The target was a DUF2892 domain-containing protein from Lewinellaceae, possibly just one domain of it: MQATYQPLEHSPTGRVSEQTADSVNREIGQDIIDRVEQLAKNPSAIPGRLEELSKEWDVERMLETNASTLTLVGLALGLTVDRRWLILSGTVAAFLLQHGIQGYCPPLVVLRKLGFRTREEIDWERIALKAVRGDFAALNDIHDPRERARAALTFAGE

The starting design was a 65-residue minibinder: PKIIEILLELLKIAKEIAKENGDEETVEIVEIIIKVVEKVLKEQEEVLKKKGMDDEKIDIFILIW

The site was a largely helical, hydrophobic surface. The binder's first helix lay against target V73, L77, T80 and V81, and its second ran past target L72 and T69 to M62 and the loop residues W57 and F116. Its third helix and C-terminal tail reached the region around target N66, P107 and L111. All structures and binding effects described here were computed, and none was measured. Each variant was made by mutating the best binder design so far, called the parent.

L10M, in the first helix, left predicted binding about the same. The leucine had rested against target L77, and the methionine kept that contact while also reaching W85. Either hydrophobic side chain seemed to serve, and the parent was kept.

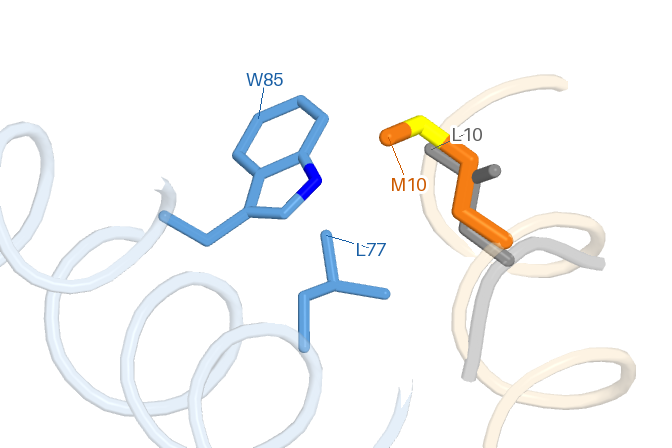
L10M near target L77 and W85, with the old side chain in gray, the new one in orange and target residues in blue. In every panel, a dashed line is a polar contact in that particular model; the text counts only contacts that most of the models share.

L7T with M53L gave a poorer predicted binder. Binder L7 had only grazed target L70 and V73, and threonine grazed V73 alone, while loop position 53 held target L114 with either side chain. Elsewhere, binder I33 gained target A76, but binder L10, F61 and W65 lost L77, N66 and C105, respectively. A small polar residue at position 7 may have unsettled the first helix, though the two mutations were not separated.

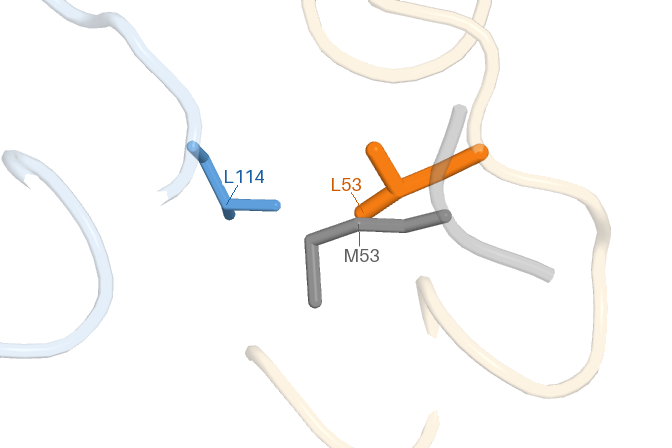
M53L beside target L114.

W65L, at the C-terminus, also made a poorer predicted binder. The tryptophan had sat among target L63, N66, A67, L70, V92, F95, C105 and P107. Leucine no longer reached V92, F95 or C105, and binder V47 lost target F116. This mostly nonpolar pocket probably needed the broad indole ring to fill it.

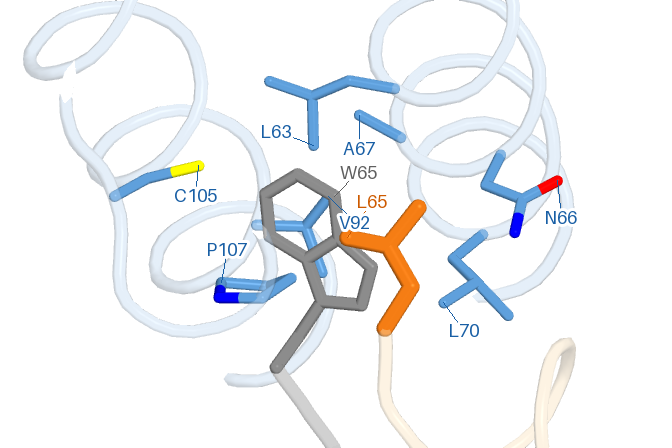
W65L among target L63, N66, A67, L70, V92, C105 and P107.

With F61D, the design became a far poorer predicted binder. The phenylalanine, in the third helix, had lain against target M62, N66 and L111, whereas the aspartate variant could not be placed reliably on the target. Its contacts were therefore unknown, but burying a charge beside methionine and leucine would likely be costly.

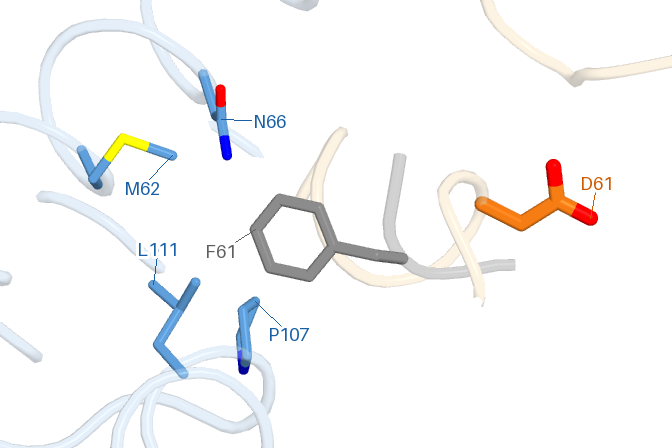
F61D with target M62, N66, P107 and L111.

The pair A18S and V40F made no appreciable difference to predicted binding. Position 18 only brushed target T80 as either residue. In the second helix, V40 had skimmed target T65 and T69, and phenylalanine settled against T65. Binder I33, V37 and Q44 gained target A76, V73 and T65, respectively, while I17 lost T80. The added contacts brought no net benefit, and the parent stayed.

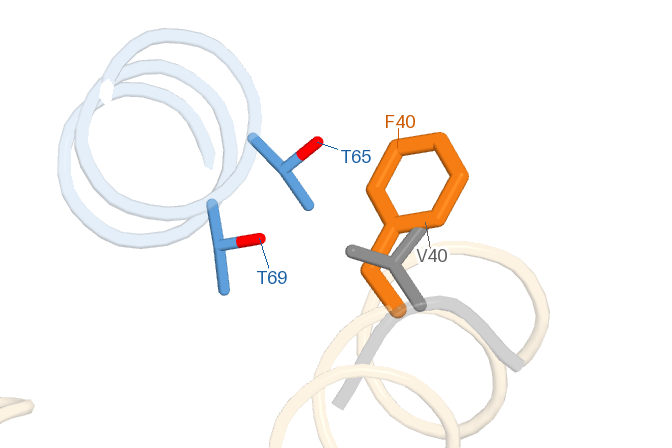
V40F near target T65 and T69.

Combining L10N and E43D produced a poorer predicted binder. Position 10 still touched target L77, position 43 still touched W57, and binder V37 gained target V73, so the contacts did not explain the decline. A polar amide may have suited L77 less well than leucine or methionine, and both new residues generally favor helices less than those they replaced. Neither could be singled out.

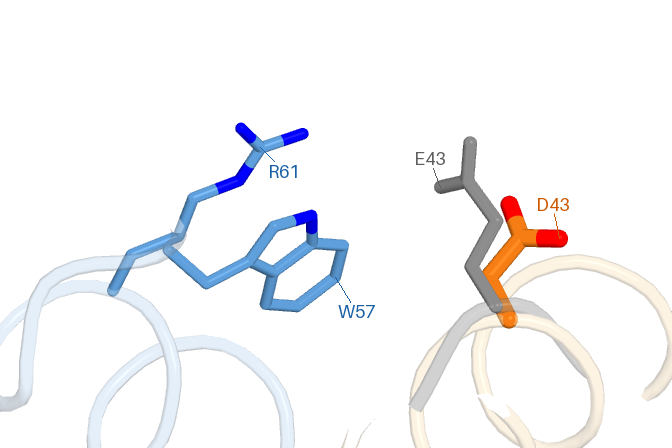
E43D beside target W57 and R61.

L48F yielded neither a better nor a poorer predicted binder. The leucine, late in the second helix, had touched target M62 and F116, and the ring added L111. This hydrophobic patch apparently accepted more bulk without rewarding it, and the mutation was not retained.

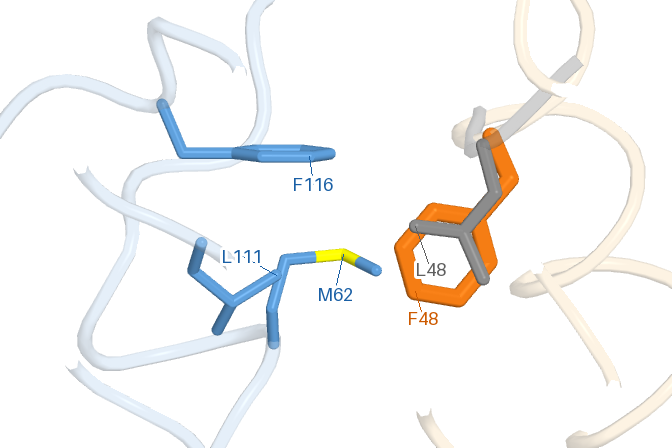
L48F among target M62, L111 and F116.

K51R together with F61L left predicted binding essentially unchanged. Arginine kept the lysine's contact with target F116 and added a salt bridge to E56. Leucine at position 61 held target L111 and gained L114, but gave up M62 and N66. Among other shifts, binder V47 lost target M62 and F116. Gains and losses may have cancelled, yet the contrast with F61D suggested that position 61 needed hydrophobicity more than a ring. The starting design remained the parent.

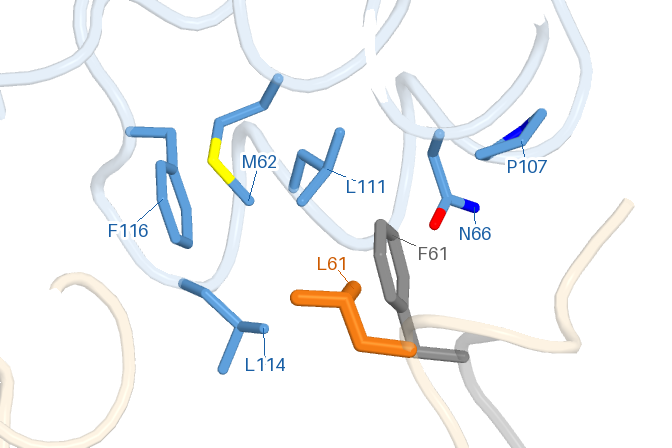
F61L with target M62, N66, P107, L111, L114 and F116.

K57G, in the third helix, gave a better predicted binder and became the new parent. Neither the lysine nor the glycine made lasting contact with the target, so the interface offered no explanation. Removing a charge or loosening the backbone might have helped position the third helix.

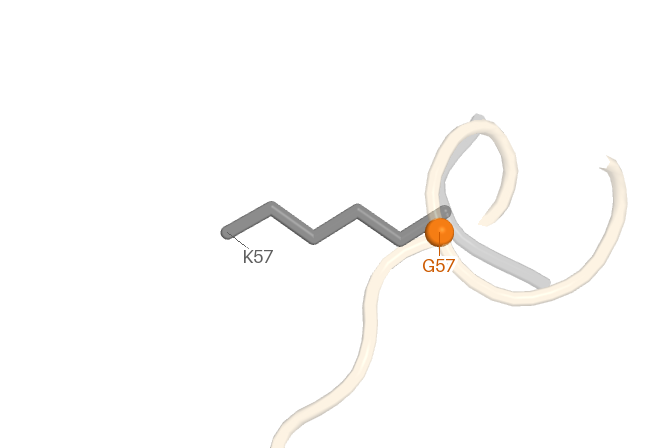
K57G, with no target residue close enough to be drawn.

On this parent, I64S was a comparable predicted binder and was not adopted. Serine touched target P107 just as isoleucine had, while the neighboring binder W65 gained target L96 and lost N66. Position 64 did not appear to need a large hydrophobic side chain.

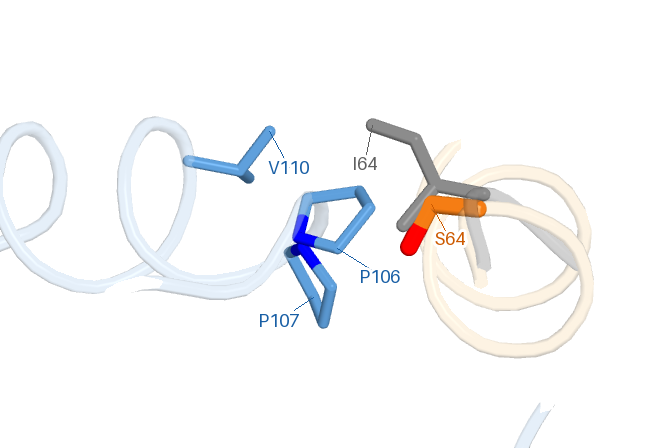
I64S near target P106, P107 and V110.

A poorer predicted binder resulted from L41Y. The leucine, in the second helix, had rested on target T69, but tyrosine found no consistent partner on the target. The long, rigid ring may not have fitted where a compact aliphatic side chain did.

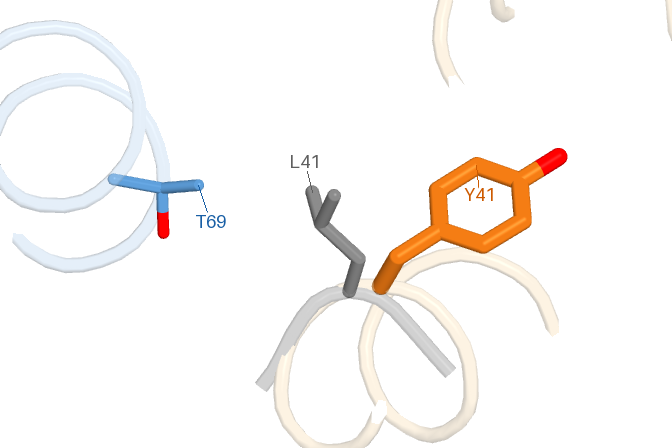
L41Y beside target T69.

V40A with I64S made a better predicted binder, and both mutations were carried forward. In the parent, V40 had pressed against target T65, whereas alanine only skimmed T65 and T69. S64 kept target P107, and binder W65 again gained L96. Because I64S alone had been neutral on the same parent, the gain probably came from V40A or from the combination. Alanine may have stabilized the second helix, which it generally does better than valine.

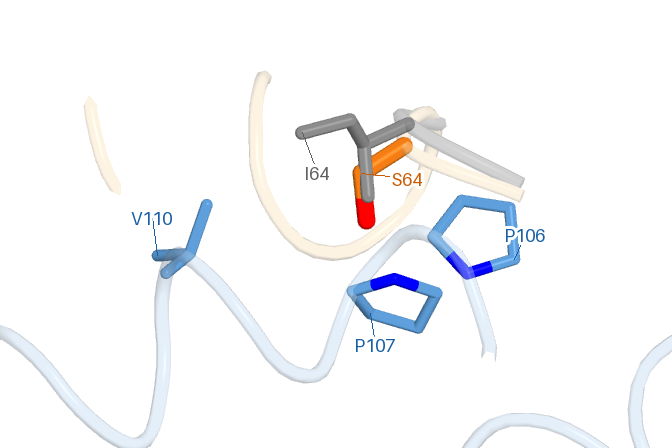
I64S, from the double mutant, near target P106, P107 and V110.

Q44S paired with K51F was a far poorer predicted binder. The glutamine had donated a hydrogen bond to the backbone of target M62 and lain against M62 and N66, while the short serine made only glancing contact with W57, M62 and T65. Phenylalanine at position 51 kept target F116, but binder S64 lost P107 and W65 lost L96. Losing the glutamine's reach was a plausible cause, although a contribution from K51F could not be excluded.

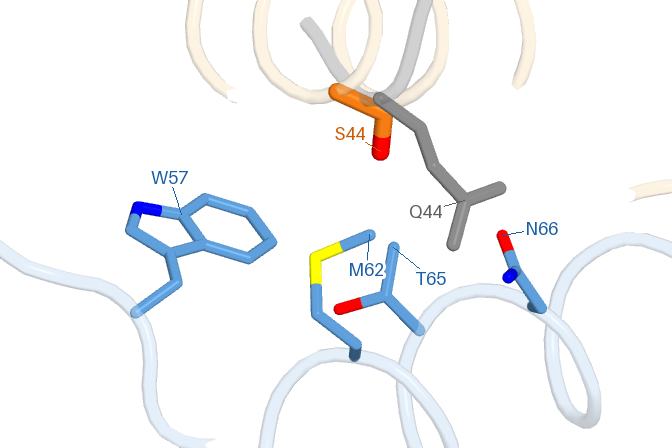
Q44S among target W57, M62, T65 and N66.

Predicted binding hardly moved with I17M. The isoleucine had sat against target T80 and V81, and methionine touched them only lightly. Close contact at this end of the first helix seemed to matter little, and the parent was kept.

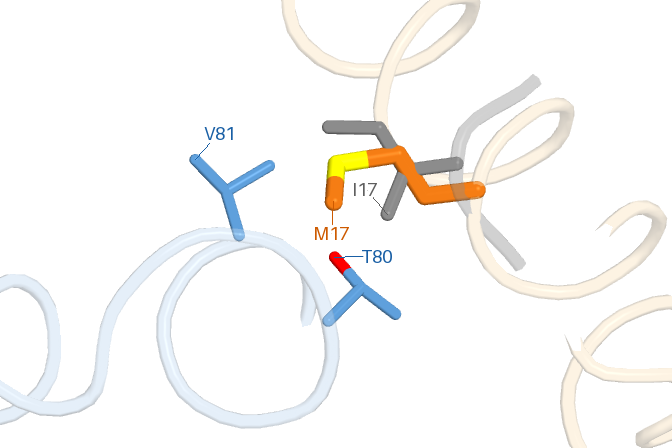
I17M near target T80 and V81.

A14G gave a better predicted binder and was carried forward. The alanine had rested on target T80, while glycine only brushed T80 and V81. Binder L10 gained target W85, L11 gained L77 and V37 gained V73. In exchange, binder I17 lost T80, V47 lost M62, and Q44 lost its hydrogen bond to the M62 backbone. Removing the methyl group may have let the first helix settle so that its leucines met more hydrophobic surface.

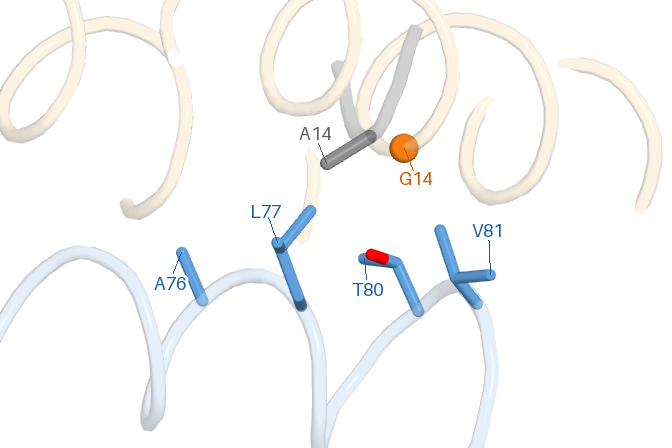
A14G with target A76, L77, T80 and V81.

V47P with M53L was about as good a predicted binder as the parent, which was retained. Proline kept the valine's contacts with target W57 and F116 and added M62, while L53 still held L114. Binder K51 gained a hydrogen bond to the backbone of target G115, S64 regained P107 and W65 regained L96. However, binder Q44 and W65 lost hydrogen bonds to target T69 and N66, respectively, and I62 lost L70. These changes may have balanced out. The tolerance of M53L here also hinted that L7T had caused the earlier pair's decline.

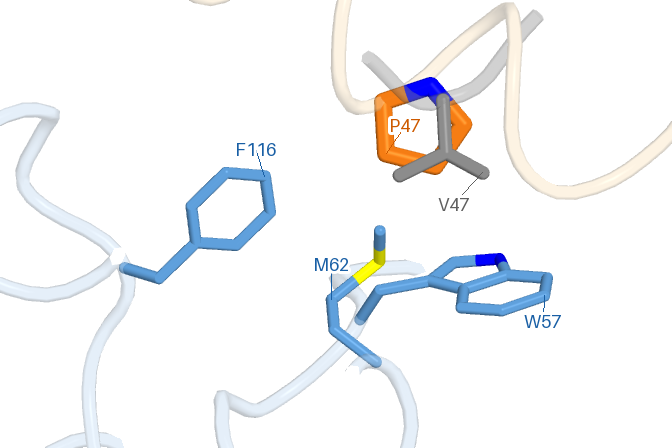
V47P among target W57, M62 and F116.

The best design overall carried A14G, V40A, K57G and I64S, and was a far better predicted binder than the starting design, with a confidently modelled interface: PKIIEILLELLKIGKEIAKENGDEETVEIVEIIIKVVEKALKEQEEVLKKKGMDDEGIDIFILSW

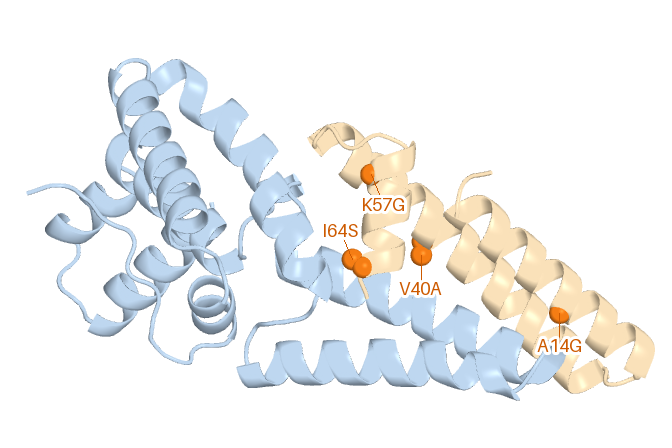
The final complex, with the target in pale blue, the binder in pale orange and the side chains that differ from the start as orange spheres.

For this target, the predictions favored a large aromatic residue at binder position 65, filling the pocket around target L63, L70, V92, F95 and P107, and a hydrophobic residue at 61 against L111. They favored leucine over tyrosine at 41, facing target T69, and probably a long polar side chain at 44, where the final glutamine hydrogen-bonded to target N66 and T69. Nonpolar residues supplied most of the remaining interface: binder L10, L11, I33 and V37 along target L72 to L77, and V47, L48 and M53 around target W57, M62, L114 and F116.

Smaller residues were favored at binder positions 14 and 57, and at 40 in combination with serine at 64, whereas extra bulk at 48 brought no predicted gain. The predictions argued against aspartate at 61, shrinking W65 and tyrosine at 41. Less certainly, since each was tried only in a pair, they also argued against shortening Q44 and placing polar residues at 7 or 10.